Side-chain swaps in a nanobody against a bacterial DUF4157 domain-containing protein

Target, a bacterial DUF4157 domain-containing protein: MKSYIAPRWLAWLLKKFGFLAINLPPFGVFFVNQWDEKSALYKHELVHWEQYKKMGLVNFYLTYLWYQVRYGYQNNPMEIEARQ

Starting nanobody, numbered sequentially rather than by an antibody scheme: QVQLVESGGGLVQAGGSLRLSCAASGRTSSIFLVGWFRQAQGKEREFVATIVWENGDTYYTNSVKGRFTISRDDATNTVYLQMNSLKPEDTAIYYCAADQYPRSFGILNPKFYEYWGQGTQVTVSS

A model of the two together, with the target as the first chain:
Amino acid sequence: MKSYIAPRWLAWLLKKFGFLAINLPPFGVFFVNQWDEKSALYKHELVHWEQYKKMGLVNFYLTYLWYQVRYGYQNNPMEIEARQ
Amino acid sequence: QVQLVESGGGLVQAGGSLRLSCAASGRTSSIFLVGWFRQAQGKEREFVATIVWENGDTYYTNSVKGRFTISRDDATNTVYLQMNSLKPEDTAIYYCAADQYPRSFGILNPKFYEYWGQGTQVTVSS
């Protein structure tokens, strides 16, 4: 998983909207602050990255959006899997 | 399950200081976020501050930046909100909230916090 510390302008924007990170396959994950590989947040984003690797780019985004519309965030199967 | 108990509220004059405490008990090893929200009479519950448990990162609403400080004590599973330079507009019921699931967004939205305390009244007089 490619991971980056977000540049200052992106970090500011992410903080303003209540984000700790944004996962943007195929580019990588951009974190607002420094996170180690053992952190719960890093592991959460790694599950999403593995979902992308298994499903491919288009299927990952379309399936995620479909689940989000149908179930909402808390019941999205892809988010439930990432809570592990 | 996680239980949250707030304390430290009260009446204070404008310009004064107050420290709120939020003691967490139960399955505290699963806590990801602990934060403070407030609700003034007749208004919606609004975000004040939150701390990411695992690394101590802090987030504040703009109106409290530089005046309020959120901190944690791992040994006692307690989160503090140090409120300095208090203003009458800070008057509200302050709620401690916690969420146990890692997530990359929604940290400002009370809807995403699963556990809530009963609230403590903070009144700032002129």

Binding was never measured, and every structure and outcome here is a computed prediction.

1. Are the nanobody swaps Phe32→Ser in CDR1 and Glu54→His in CDR2 likely to strengthen binding? Result: No, they are predicted to weaken it. In the starting design, Phe32 rests against target Leu20 and Leu41, while Glu54 touches target Ser39 and Ala40 and hydrogen-bonds to the backbone of Ala40 and Leu41. The mutant cannot be placed reliably, so lost hydrophobic cover and lost hydrogen bonds are only possible explanations. The starting sequence remains the working design.

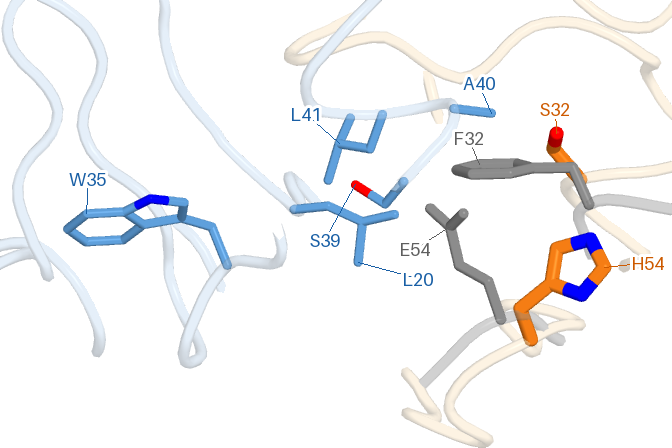
Glu54→His and Phe32→Ser, with old side chains in gray, new ones in orange, and target Leu20, Trp35, Ser39, Ala40 and Leu41 in blue. Here and below, any dashes link polar atoms that lie close in one sampled model; the description keeps to bonds found in a majority of the models.

2. Does Leu108→Tyr in CDR3 weaken or strengthen predicted binding? Result: It strengthens predicted binding. Leucine lies against target Phe17 and Gly18. Tyrosine keeps both contacts and also reaches target Lys15, touching it and hydrogen-bonding to its backbone. The longer, aromatic side chain probably covers this patch more fully. Tyr108 joins the working design.

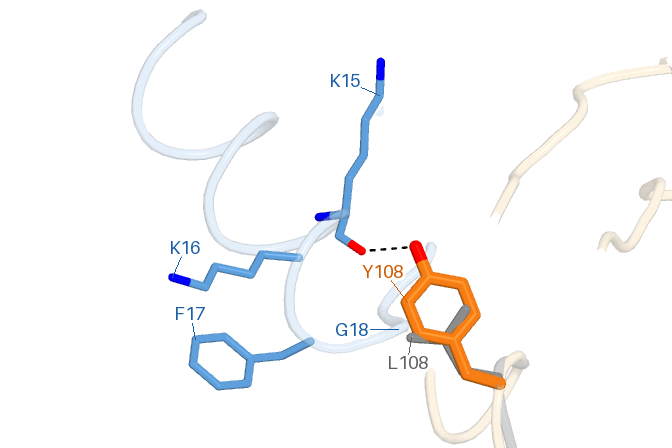
Leu108→Tyr beside target Lys15, Lys16, Phe17 and Gly18.

3. Is the mutant with Glu54→Gly and the CDR3 swap Ser104→Asn an upgrade or a downgrade? Result: A predicted downgrade. Glycine has no side chain to replace the glutamate's hold on target Ser39, Ala40 and Leu41. Asn104 still bonds to the backbone of target Leu20 and Ala21, but only touches target Glu45, where serine made a hydrogen bond. Either loss could matter, and neither swap is kept.

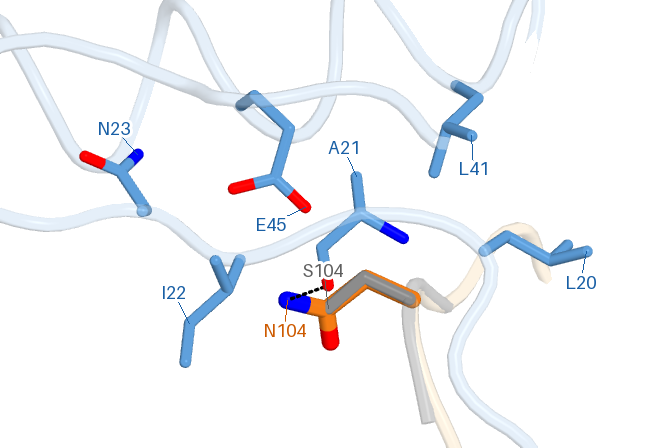
Ser104→Asn among target Leu20, Ala21, Leu41 and Glu45.

4. Is the mutant with Ser104→Tyr and Tyr108→Glu expected to bind less well than the working design? Result: Yes, much weaker binding is predicted. No dependable pose emerges. Ser104 sits close against target Leu20, Ala21 and Glu45, where a bulky ring may not fit, and Glu108 puts a charge where an aromatic ring met target Phe17. Both swaps are dropped.

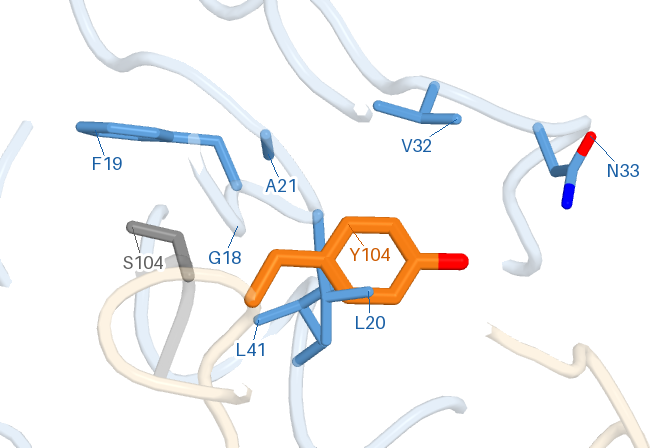
Ser104→Tyr, with the mutant laid onto the earlier design's pose, near target Phe19, Leu20, Ala21 and Leu41.

5. Where does Asp57→Asn in CDR2 with Tyr108→Asn belong in the predictions: stronger binder, weaker binder or no change? Result: Weaker binder, as modelled. Asn57 still touches target Asn33 but lacks the aspartate's hydrogen bond. The short, polar Asn108 only grazes target Lys16, Phe17 and Gly18 and gives up the bond to target Lys15. Nanobody Pro102 also stops resting on target His44. The cost may be shared, and the working design stands.

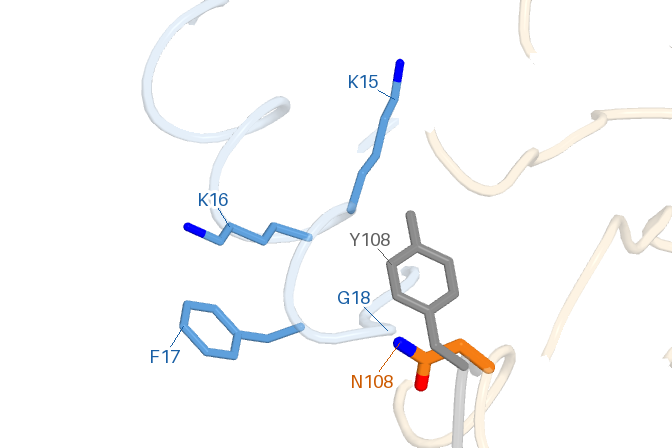
Tyr108→Asn beside target Lys15, Lys16, Phe17 and Gly18.

6. Is Pro102→Val in CDR3 likely to strengthen binding? Result: No, it is predicted to be about neutral. Like proline, valine touches target Ala40 and His44 and bonds to His44 through its backbone. It gains a contact with target Leu41 while nanobody Phe32 loses one, which may be an even trade. Either compact, nonpolar residue seems to fit, and the working design keeps proline.

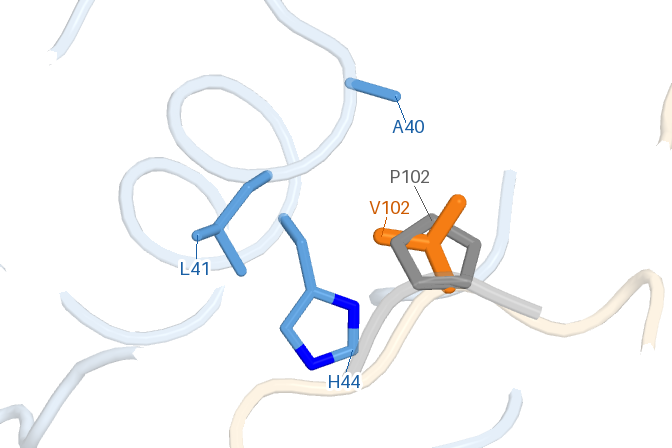
Pro102→Val facing target Ala40, Leu41 and His44.

7. Do Arg103→Lys and Phe105→Arg, both in CDR3, weaken or strengthen modelled binding? Result: They strengthen it in the prediction. Lys103 leans on target Tyr73 as arginine did, and Arg105 takes over the phenylalanine's contacts with target Phe19 and Tyr73. Elsewhere, the backbone of nanobody Ser104 gains a hydrogen bond to target Tyr73, and nanobody Phe112 reaches target Gln74. Arginine's flat, charged end can stack on aromatic rings, which may help, although neither swap is tested alone here. Both are carried forward.

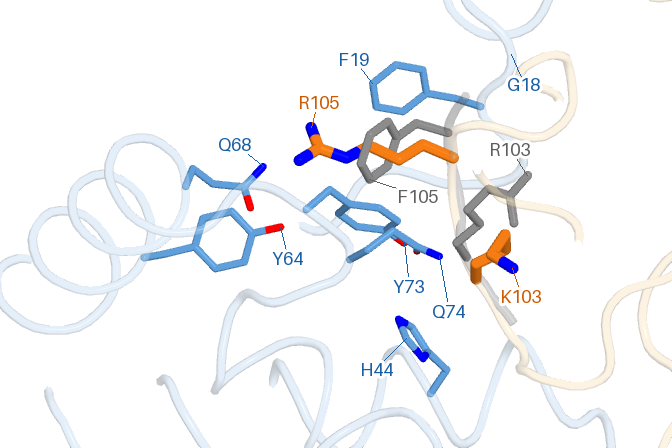
Phe105→Arg and Arg103→Lys with target Phe19, Tyr64, Gln68, Tyr73 and Gln74.

8. Is the mutant with Glu54→Ile and the CDR3 swap Tyr101→Val an upgrade or a downgrade? Result: A large predicted downgrade. Its position on the target is uncertain, so any explanation rests on the old contacts. An isoleucine side chain cannot hydrogen-bond to the backbone of target Ala40 and Leu41, and valine may be too short to reach target Arg83 as tyrosine does. The working design is unchanged.

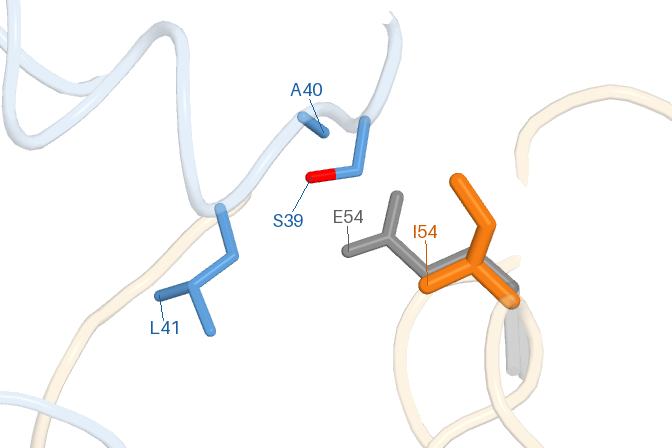
Glu54→Ile next to target Ser39, Ala40 and Leu41.

9. Is weaker binding predicted for Tyr59→Ile in CDR2 with Ile107→Arg in CDR3? Result: Yes, far weaker binding is expected. In the working design both residues press on target Leu20. Tyr59 also hydrogen-bonds to target Asn33, and Ile107 pairs backbone to backbone with target Gly18. The mutant yields no trustworthy pose, but removing a ring and adding a charge beside a hydrophobic leucine could plausibly disrupt this patch. Neither swap is kept.

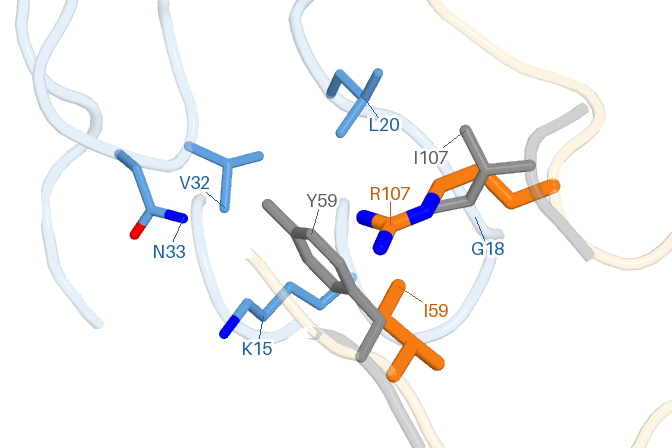
Tyr59→Ile and Ile107→Arg around target Lys15, Gly18, Leu20, Val32 and Asn33.

10. Which predicted bin fits Tyr108→Phe with Phe112→His, both in CDR3: stronger binder, weaker binder or no change? Result: Stronger binder, by prediction. Phe108 loses the bond to target Lys15 and lies along target Lys16, Phe17 and Gly18, while His112 keeps the contacts with target Tyr73 and Gln74. Target Lys15 now bonds to the backbone of nanobody Thr58 and touches nanobody Tyr59, which gives up its bond to target Asn33. Nanobody Phe32 also reaches target Ala40. The gain may come from this wider resettling, and both swaps enter the working design.

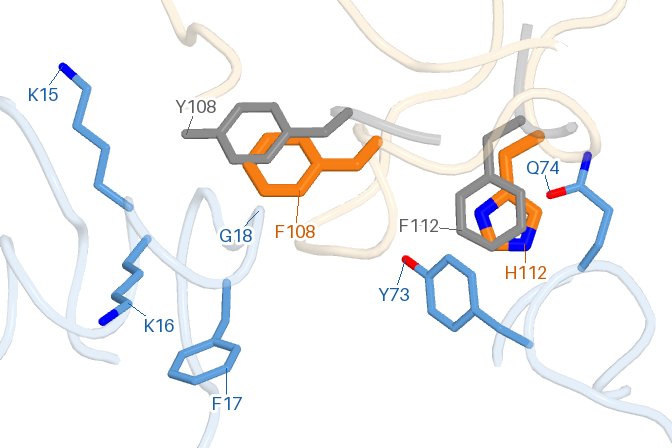
Tyr108→Phe and Phe112→His with target Lys15, Lys16, Phe17, Gly18, Tyr73 and Gln74.

11. Are Arg105→Phe and His112→Tyr likely to strengthen binding? Result: No, they are predicted to weaken it greatly. In the working design, Arg105 now hydrogen-bonds to target Tyr64 and Gln68. Phenylalanine still meets target Phe19 and Tyr73 but cannot make those bonds. Tyr112 touches the same residues as histidine. Farther off, nanobody Phe32 leaves target Ala40, and nanobody Thr58 and Tyr59 lose bonds to target Lys15 and Phe19, respectively. Losing arginine is a plausible cause, though Tyr112 may contribute. Both swaps are discarded.

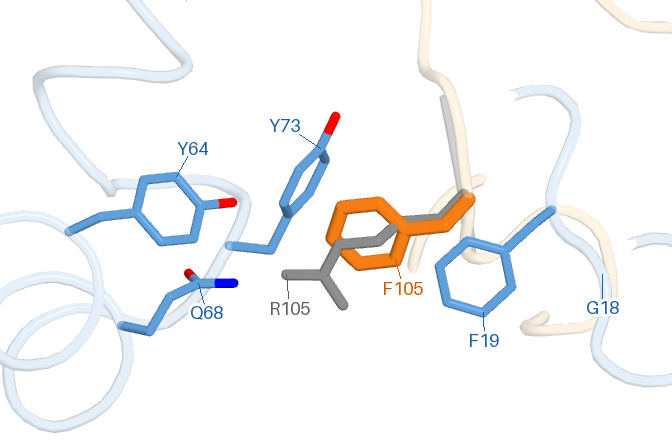
Arg105→Phe among target Gly18, Phe19, Tyr64, Gln68 and Tyr73.

12. Do Tyr101→Gln and Lys103→Tyr weaken or strengthen predicted binding? Result: They weaken modelled binding. Gln101 only brushes target Arg83, where tyrosine rested. Tyr103 keeps the contact with target Tyr73, reaches target Arg83 and hydrogen-bonds to target Gln74. Contacts shift nearby: nanobody Pro102 trades packing on target His44 for Arg83, nanobody Ser104 trades packing on target Ala21 for His44, and nanobody Glu54 loses its bond to target Leu41. The new contacts apparently fail to repay those disturbed, so the working design stands.

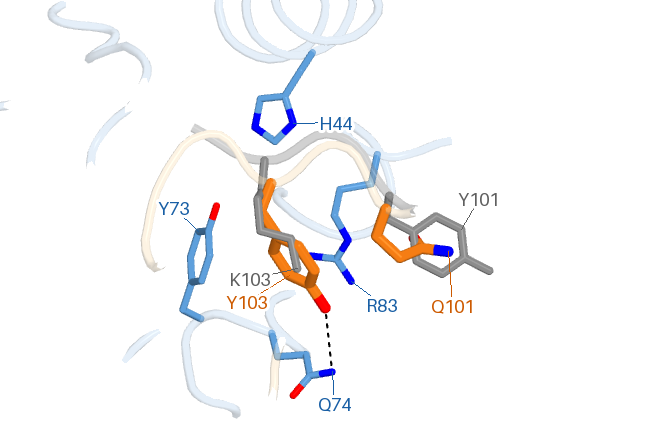
Lys103→Tyr and Tyr101→Gln near target His44, Tyr73, Gln74 and Arg83.

13. Is the mutant with Asp57→Ser and Ser104→Asn an upgrade or a downgrade? Result: A downgrade in predicted binding. Ser57 keeps a hydrogen bond to target Asn33 but no longer packs against it. Asn104 retains the serine's interactions and adds packing on target Glu45 and a side-chain bond to target Tyr73, while nanobody Arg105 gains contact with target Tyr64. The contacts do not readily explain the decline. Neither swap is kept.

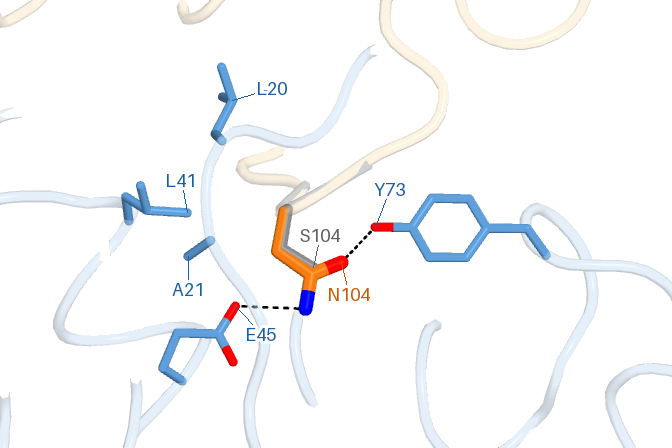
Ser104→Asn with target Leu20, Ala21, Leu41, Glu45 and Tyr73.

14. Is the mutant with Tyr101→Arg and Pro102→Val expected to bind less well than the working design? Result: No, it is predicted to bind better. Arg101 stays against target Arg83 despite their like charges, and also touches and hydrogen-bonds to target Gln74. Val102 keeps contact with target Ala40 and His44 but loses the backbone bond to His44, and nanobody Phe32 leaves target Ala40 and Leu41. Valine alone is about neutral in mutant 6, which hints that arginine's long polar reach helps, though that comparison uses an earlier design. Both swaps are carried forward.

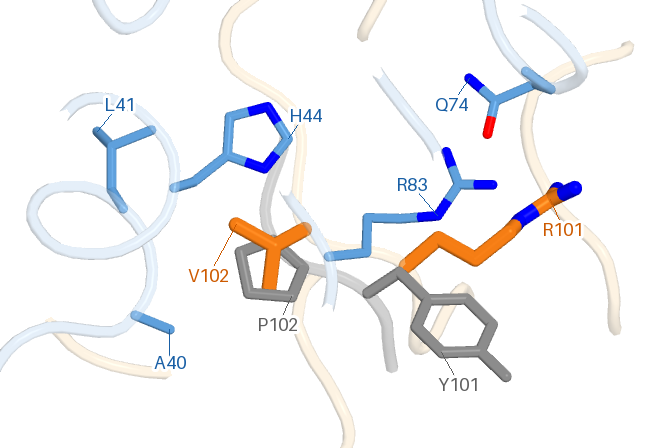
Pro102→Val and Tyr101→Arg with target Ala40, Leu41, His44, Gln74 and Arg83.

15. How is Ser104→Ile with Arg105→Val predicted to sort: stronger binder, weaker binder or no change? Result: A much weaker binder, as computed. The mutant has no reliable placement. Both new side chains are branched and nonpolar, so they cannot replace the hydrogen bonds from serine to target Glu45 and from arginine to target Gln68. Isoleucine may also crowd the backbone pairing with target Leu20 and Ala21. The working design is unchanged.

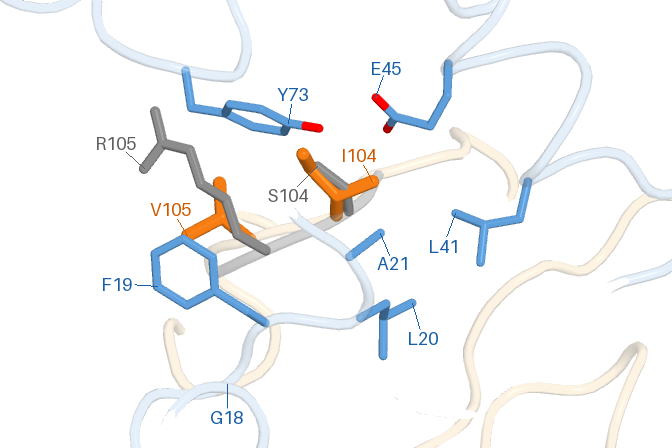
Ser104→Ile and Arg105→Val near target Phe19, Leu20, Ala21, Glu45 and Tyr73.

16. Are Thr58→Ile and Tyr59→Leu, both in CDR2, likely to strengthen binding? Result: No, they are expected to weaken it. Ile58 makes no lasting target contact, whereas the threonine's backbone bonds to target Lys15. Leu59 keeps target Leu20 and reaches target Gly18, but loses the tyrosine's contact with target Lys15 and its bond to the backbone of target Phe19. Nonpolar contact alone seems a poor substitute here, and both swaps are dropped.

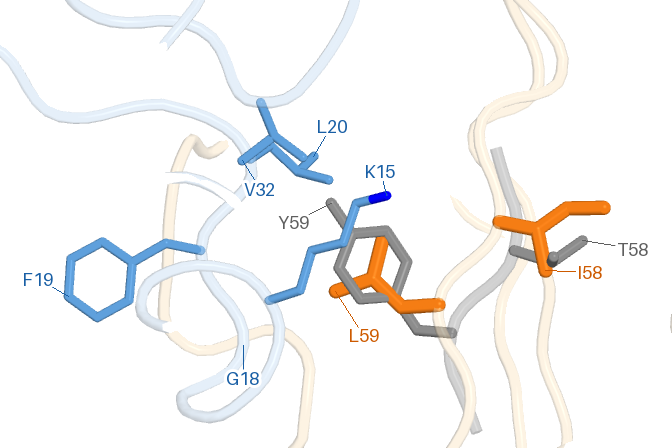
Tyr59→Leu and Thr58→Ile beside target Lys15, Gly18, Phe19, Leu20 and Val32.

The best design overall is mutant 14, predicted to bind far better than the start, with a confidently modelled interface. Its net swaps all lie in CDR3: Tyr101→Arg, Pro102→Val, Arg103→Lys, Phe105→Arg, Leu108→Phe and Phe112→His.

Final nanobody: QVQLVESGGGLVQAGGSLRLSCAASGRTSSIFLVGWFRQAQGKEREFVATIVWENGDTYYTNSVKGRFTISRDDATNTVYLQMNSLKPEDTAIYYCAADQRVKSRGIFNPKHYEYWGQGTQVTVSS

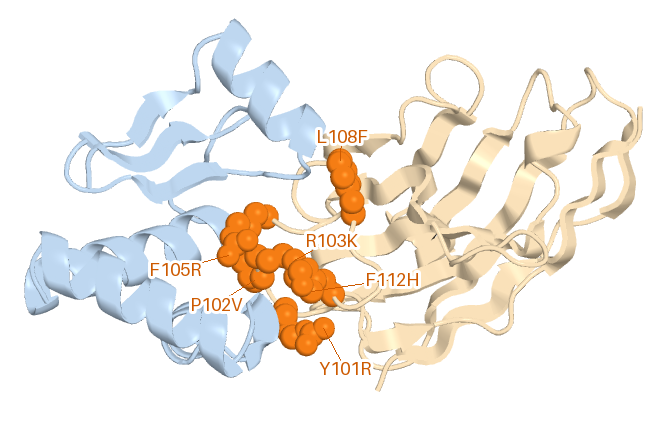
The whole final complex, with the target in pale blue, the nanobody in pale orange and the side chains that differ from the start as orange spheres.

The predictions favor a binder whose CDR3 pairs backbone to backbone with the target, Ser104 with target Leu20 and Ala21, and Gly106 and Ile107 with target Gly18. They favor a small, polar serine at nanobody position 104 to bond to target Glu45, and arginine at 105 to lie against target Phe19 and Tyr73 while bonding to Gln68. An aromatic ring at 108 suits the patch around target Phe17, and either proline or valine at 102 suits target Ala40 and His44. Nanobody Arg101, Lys103 and His112 meet the surface formed by target Tyr73, Gln74 and Arg83, though each arrives with a partner swap.

Outside CDR3, the predictions favor keeping Glu54 at the backbone of target Ala40 and Leu41, Asp57 at target Asn33, and Thr58 and Tyr59 at target Lys15. Nanobody Phe32, Val52 and Tyr59 join Ile107 in covering target Leu20. The disfavored mutants all carry paired swaps, so blame for any one position is tentative. Taken together, they argue against enlarging nanobody residue 104, replacing Arg105 with a nonpolar residue, trading the ring at 108 for a short polar or acidic side chain, placing a charge against target Leu20, or removing the hydrogen bonds made by CDR2.